Student: The target is a cytidyltransferase-like domain-containing protein from Candidatus Nealsonbacteria.

Target sequence: MASIKYLADNRHKMKRLVLAGGIFDVIHIGHINYFKKAKSLGDTLAVHITEGKSFFNAKKRAAAISAIKFVDFVFIAPGDFCDKNILKKLKPDILMLNDGPDKFDCKGTVVFRKYF

Starting nanobody, numbered sequentially: QVQLQESGGGLVAAGGSLRLSCAASGNTSSIAVMGWYRQAPGKERELVASIFTSGDTNYADSVKGRFTISRDNAKNTVYLAMASLKPEDTAVYYCAAQFGIRREGRLYMNPGGEYWGQGTQVTVSS

Predicted structure:
């Protein structure tokens, strides 16, 4: 597991950075496929473990995700997946969203509904 | 909707070459990545090569140096030039397109925003 500060300080080494995120409480094949697809889009995959209602605490969830072959870095932070402060610090090239196209606009940044 | 039409598959001898084409039509303005996947009998579908609208490319290790992906933005068409073909390259090759929205220097992508072609058979004989 890595801190946001560590990731930001080392951002220049990551080339094409993909950011994925979610709660990831109980891992299933859908999560593995999501990470595999996200990793295929870049050189480095960082995963934001978001806060929310969950069976496992964030440290346990992060530990499990860190063990996944396609995941290069995992960090825990407050806020949702599209938090502007995280985006400013990490400057990912790609955000791999995990919501349905008609309900998620990344706080007004993107609206996928009209492209589906 | 986006529709993807593959062409260029067929039977070729080992060491030979083929060029696959995939033309995208319909609502194509937000296609951010196009690429090729392949599936051999009894195997999982795997990424072969992809190309972003920026021109950046990715290749599977098994095809590096033998396959080249390219894009004609004016025609919304991607090509896969396959050289030095081996029997293990035998598979159905599928074209795929992924929607993305570019904002403030970032590409926002959603797993549900993808389209697939019908597939084209490539058979490499020894």
């Amino acid at each position: 597991m890595a801190s946001i500060k560590y990731l930001a300080d080392n951002r220049h080494k990551m080339k094409r950075l993909v950011l994925a995120g979610g709660i990831f409480d109980v891992i299933h094949i859908g999560h593995i496929n999501y990470f595999k697809k996200a990793k295929s889009l870049g050189d480095t995959l960082a995963v934001h473990i978001t806060e929310g209602k969950s069976f496992f605490n964030a440290k346990k969830r992060a530990a499990a995700i860190s063990a996944i072959k396609f995941v290069d870095f995992v960090f825990i932070a407050p806020g949702d997946f599209c938090d502007k402060n995280i985006l400013k610090k990490l400057k990912p090239d790609i955000l791999m969203l995990n919501d349905g196209p008609d309900k998620f606009d990344c706080k007004g940044t993107v609206v996928f509904r009209k492209y589906f | 909707q986006v529709q993807l039409q593959e062409s260029g598959g067929g039977l070729v001898a080992a060491g030979g070459s083929l060029r696959l084409s995939c033309a995208a039509s319909g609502n194509t303005s937000s296609i951010a990545v196009m690429g090729w996947y392949r599936q051999a009998p009894g195997k999982e579908r795997e990424l072969v090569a992809s190309i972003f609208t920026s021109g950046d490319t990715n290749y599977a290790d098994s095809v590096k140096g033998r396959f080249t992906i390219s894009r004609d933005n004016a025609k919304n068409t991607v090509y896969l030039a396959m050289a030095s073909l081996k029997p293990e390259d035998t598979a159905v090759y599928y074209c795929a397109a992924q929607f993305g929205i570019r904002r403030e220097g970032r590409l926002y992508m959603n797993p549900g925003g993808e389209y697939w072609g019908q597939g084209t058979q490539v058979t490499v004989s020894s």

Tutor: None of these binders has been made or assayed, so every structure and outcome is a prediction.

Student: What do M109→D and E114→D do in the nanobody's CDR3?

Tutor: They are expected to reduce affinity sharply, and no reliable pose emerges. M109 lies against target L41, I94 and M96, probably a poor place for a charge. The shorter D114 might also miss E114's salt bridge to target K37.

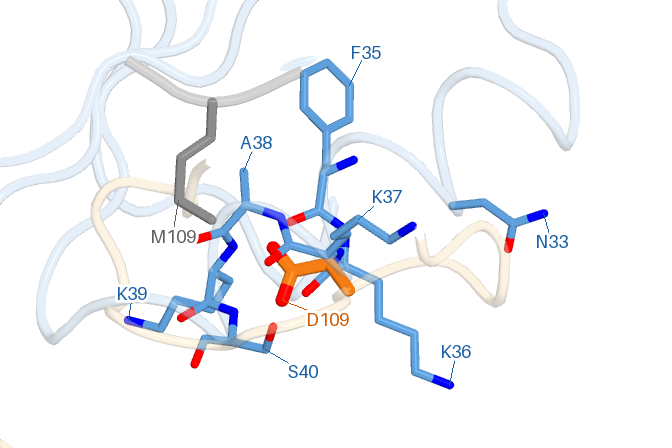
M109→D overlaid on the earlier pose near target K36, K37 and S40, with the old side chain gray, the new orange and target residues blue. The close-ups each come from a single predicted structure, whose polar contacts are dashed; the text follows the consensus of the predictions, so the two can differ.

Student: How about G105→A and R106→K in the same loop?

Tutor: That mutant scores below the starting design. R106 rests on target L87, P92 and L95, whereas lysine keeps only L95 and A105 merely grazes target D93. Thinner hydrophobic coverage may be the cost.

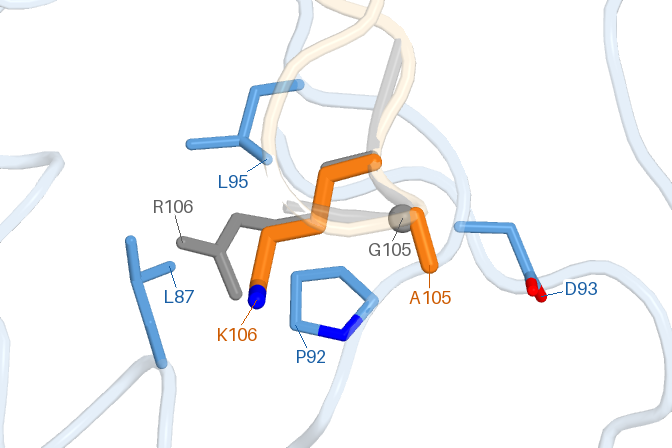
R106→K and G105→A beside target L87, P92, D93 and L95.

Student: And G112→D alone, also in CDR3?

Tutor: It comes out behind in the prediction. Glycine brushes target F116, while aspartate finds no stable partner. The loop may need glycine's flexibility, though the contacts say little.

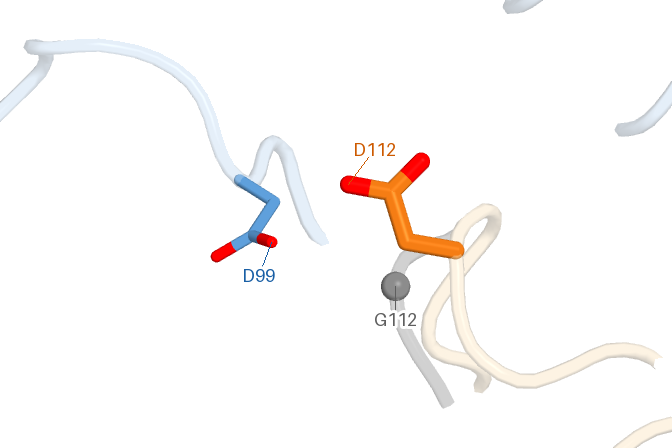
G112→D near target D99.

Student: What about N58→V in CDR2 with N110→F in CDR3?

Tutor: Predicted affinity falls steeply, with no dependable pose. N58 only skims target S40 and L41, and N110 contacts target F112 and F116. Neither mutation can be singled out.

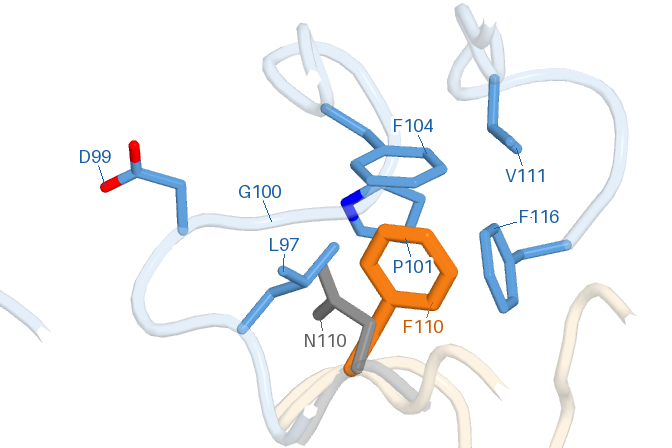
N110→F with target L97, D99, F104 and F116.

Student: And Q98→Y with E114→T in CDR3?

Tutor: This mutant scores far below the start and cannot be placed reliably. Both original residues sit by target K37. Threonine cannot make the salt bridge, and tyrosine might crowd the spot.

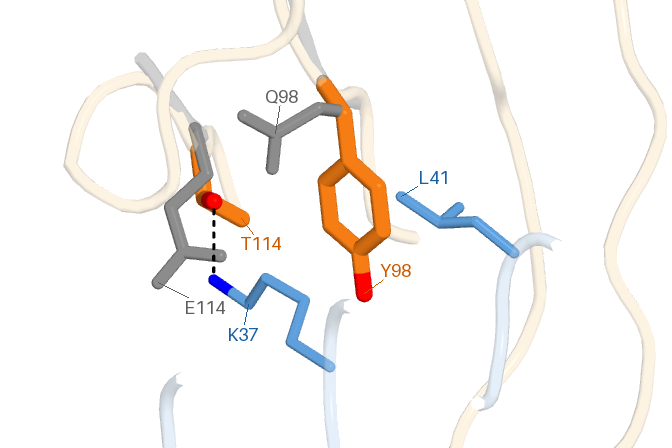
Q98→Y and E114→T near target K37 and L41.

Student: What does P111→F do in CDR3?

Tutor: It is expected to enhance affinity, and this mutant becomes the current lead. Proline touches target Y34 and M96. Phenylalanine spreads across target N33, Y34, K37 and Y115, and forms a backbone hydrogen bond with target L97. The larger surface probably helps, as may the backbone NH that proline lacks.

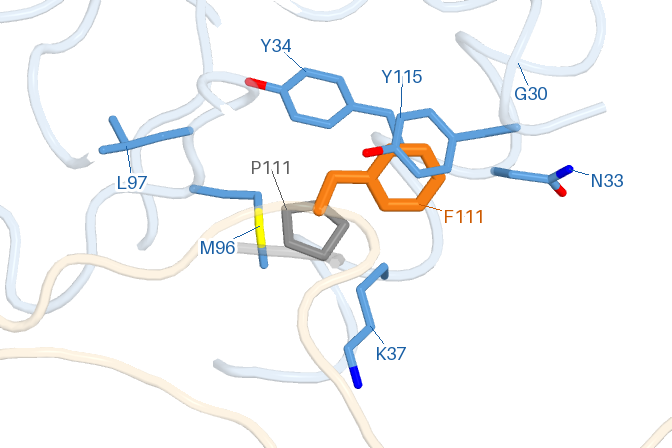
P111→F among target N33, Y34, K37, L97 and Y115.

Student: What follows from F52→A in CDR2 and L107→Y in CDR3?

Tutor: They come out far behind the current lead in the prediction, without a trustworthy pose. F52 covers target R16 and I94, and L107 also meets I94. Removing one ring while adding another may spoil that shared patch.

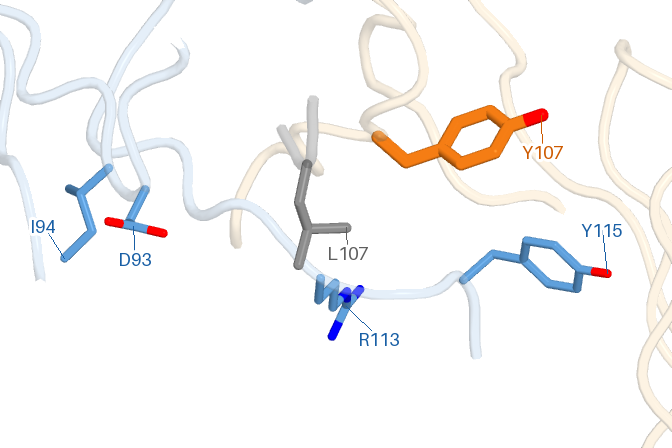
L107→Y with target D93, I94, R113 and Y115.

Student: How do R103→K and F111→L fare in CDR3?

Tutor: They score about level, so the current lead stays. The hydrogen bond from binder position 103 moves from target F104's backbone to T109's. L111 retains target Y34, K37 and the L97 backbone bond, suggesting that a ring is not essential.

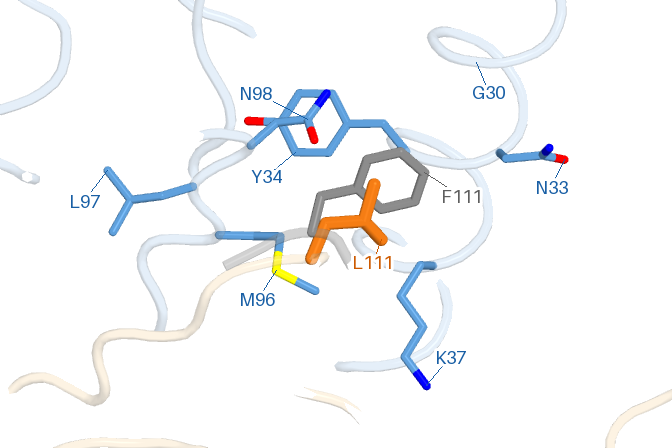
F111→L beside target Y34, K37, L97 and N98.

Student: And F52→N with N110→G, spanning CDR2 and CDR3?

Tutor: A large loss of affinity is expected, and the pose is uncertain. Asparagine gives up F52's hydrophobic ring. Glycine removes the side chain of N110, which in the current lead hydrogen-bonds to the target backbone at D99, G100 and K103. Either could matter.

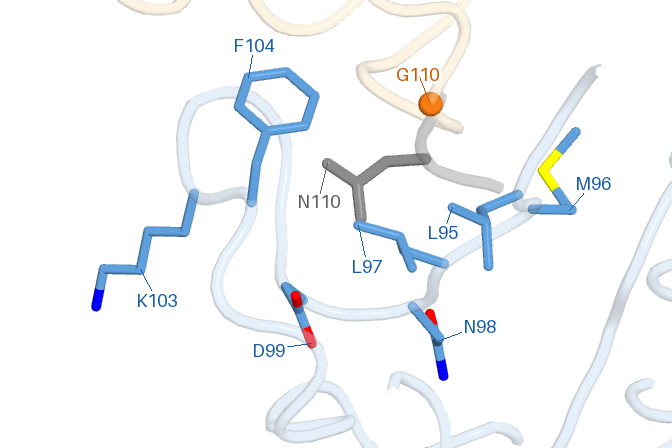
N110→G overlaid on the earlier pose near target L97, D99 and K103.

Student: What about R106→I and N110→Y in CDR3?

Tutor: This mutant comes out ahead in the prediction and takes over as the current lead. I106 keeps target L87 and P92 and trades L95 for I94. Y110 gives up asparagine's hydrogen bonds to lie along target L97, D99, G100 and P101. Closer nonpolar packing may explain the gain, but the credit cannot be divided.

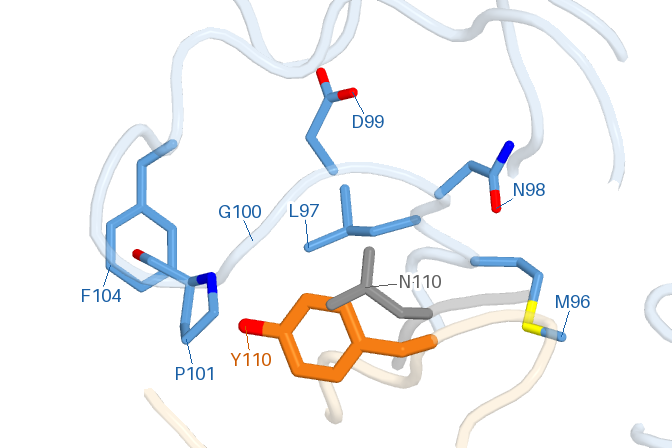
N110→Y along target L97, D99, G100 and P101.

Student: And L107→F with Y108→K, between those positions?

Tutor: They score below the current lead. F107 preserves leucine's backbone bonds to target D93 and L95 and its contact with I94. K108 keeps target L95 but loses F104, and a charge probably suits that greasy surface poorly. The salt bridge from binder D56 to target R16 also disappears.

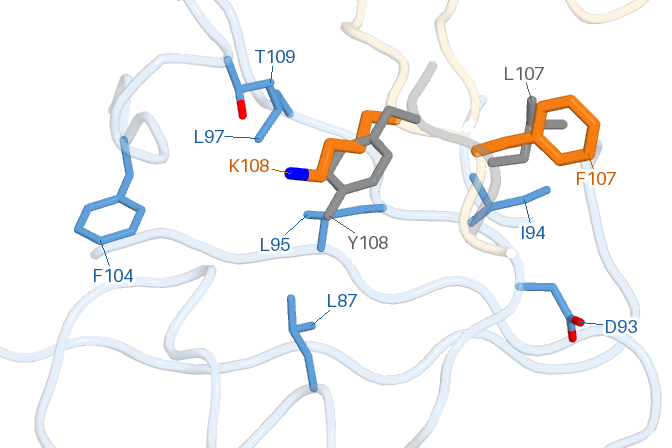
Y108→K and L107→F near target I94, L95 and F104.

Student: What of D56→W in CDR2 and F111→Y in CDR3?

Tutor: Predicted affinity is essentially unchanged, and neither is kept. W56 swaps the salt bridge for packing against target R16, L41 and G42, perhaps an even trade. Y111 holds phenylalanine's contacts and adds target M96.

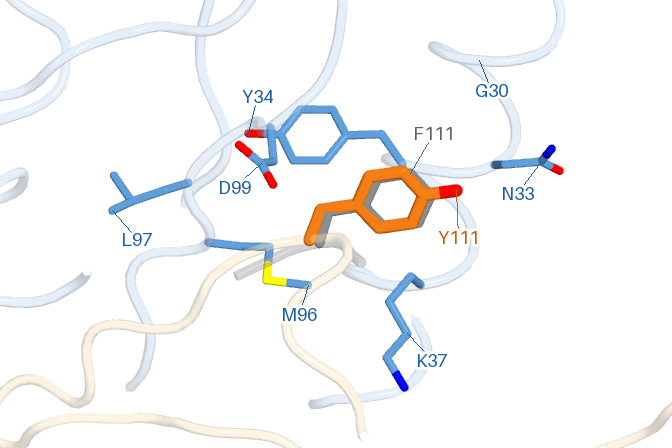
F111→Y among target N33, Y34, K37 and M96.

Student: How does L107→A with F111→L turn out in CDR3?

Tutor: It is expected to reduce affinity. A107 keeps the backbone bonds but no longer reaches target I94, while L111 exchanges target N33 for M96. Since an earlier mutant tolerates L111, I suspect the alanine, though the backgrounds differ.

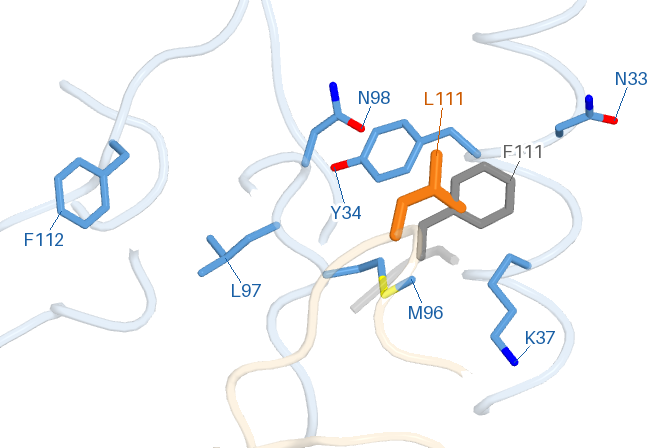
F111→L beside target Y34, K37, M96 and L97.

Student: And G105→A with Y108→F in that loop?

Tutor: The pair scores far below the current lead, with no credible pose. G105 lightly touches target P92 and D93, and Y108 lies on target L95 and F104. These contacts don't explain so large a drop, although alanine could restrict the loop's turn.

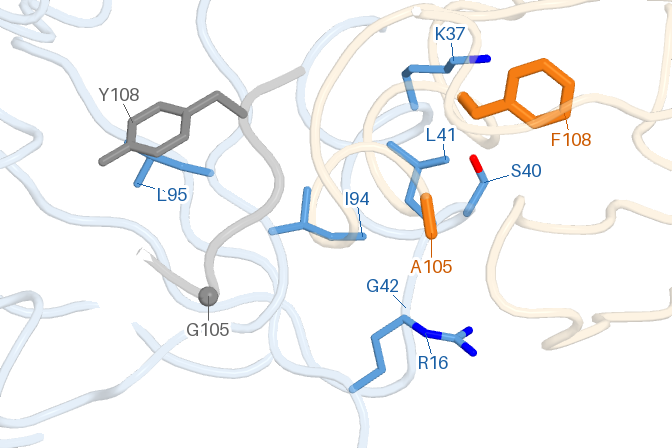
Y108→F and G105→A overlaid on the earlier pose, with target L41, I94 and L95.

Student: What about V33→W in CDR1 and N58→R in CDR2?

Tutor: They are expected to enhance affinity, making this the current lead. Tryptophan settles against target L41, which valine hardly reaches. R58 replaces a hydrogen bond to target R16 with packing on G42 and a salt bridge to D43. Together, these gains apparently outweigh its closeness to R16's positive charge.

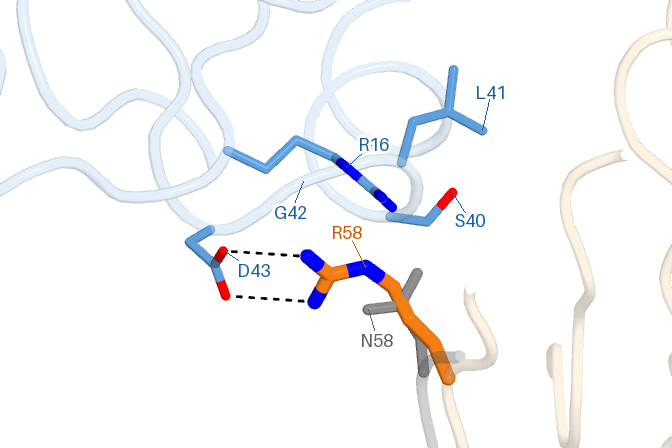
N58→R near target R16, G42 and D43.

Student: What happens with Y108→F and M109→L in CDR3?

Tutor: That mutant comes out behind in the prediction. F108 keeps target L95 but loses F112. L109 preserves the backbone bonds to target L95 and L97 but exchanges L41 for M96, so branched leucine may fit less well than flexible methionine.

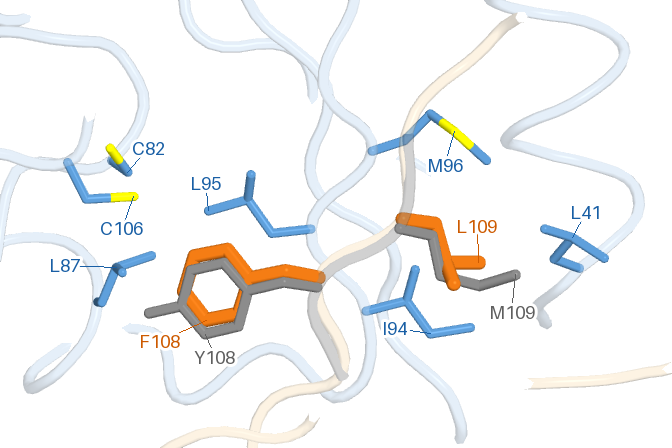
M109→L and Y108→F near target L41, I94, L95 and M96.

Student: And I101→F with Y108→F, both in CDR3?

Tutor: They score about even, and the current lead stands. F101 moves from target F112 and Y115 to F104, while F108 swaps target F112 for L97. Tyrosine's hydroxyl looks dispensable here, which points tentatively to G105→A and M109→L in the other Y108→F mutants.

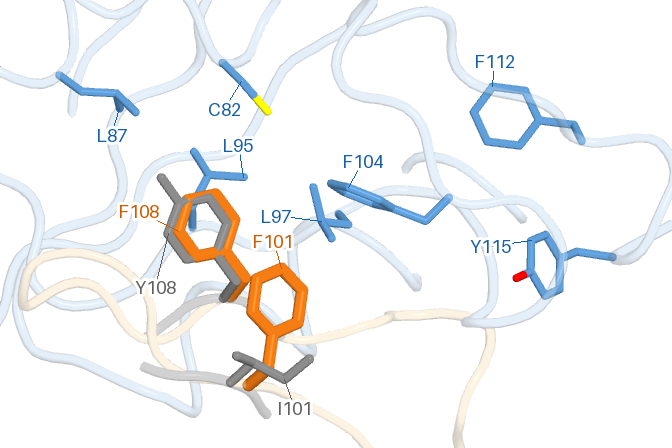
Y108→F and I101→F among target L95, L97, F104 and F112.

Student: Which design is best overall?

Tutor: The one carrying V33→W, N58→R, R106→I, N110→Y and P111→F, which scores far above the start with a confidently predicted interface.

Its sequence: QVQLQESGGGLVAAGGSLRLSCAASGNTSSIAWMGWYRQAPGKERELVASIFTSGDTRYADSVKGRFTISRDNAKNTVYLAMASLKPEDTAVYYCAAQFGIRREGILYMYFGGEYWGQGTQVTVSS

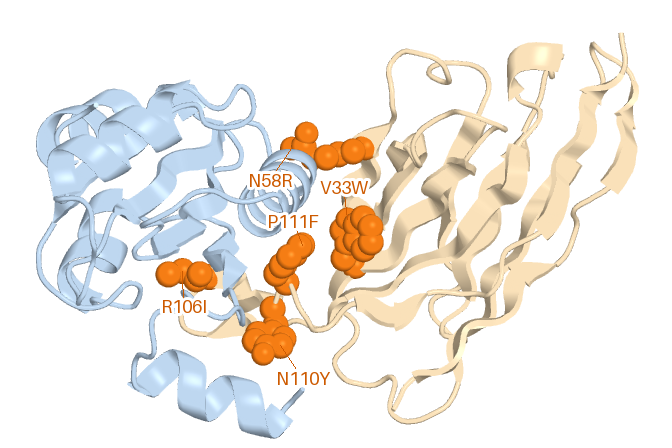
The final complex, target pale blue and binder pale orange, with side chains that differ from the start as orange spheres.

Student: So what does this target want from a binder?

Tutor: The predictions favor a CDR3 whose backbone at 107, 109 and 111 pairs with target D93, L95 and L97. Its side chains are best kept hydrophobic: I106 by target L87 and P92, leucine at 107, a ring at 108 and methionine at 109. Y110 suits the target loop around D99, and 111 takes phenylalanine, tyrosine or perhaps leucine against target Y34 and K37.

Around that core, they favor W33 and F52 on target L41 and I94, and complementary charges: binder E44, R58 and E114 against target K36, D43 and K37.

They disfavor aspartate at 112, charges at 108 or 109, shrinking 52 or 107, and replacing G105 or E114. Only the first is isolated by a single mutation, so the other cautions are less certain.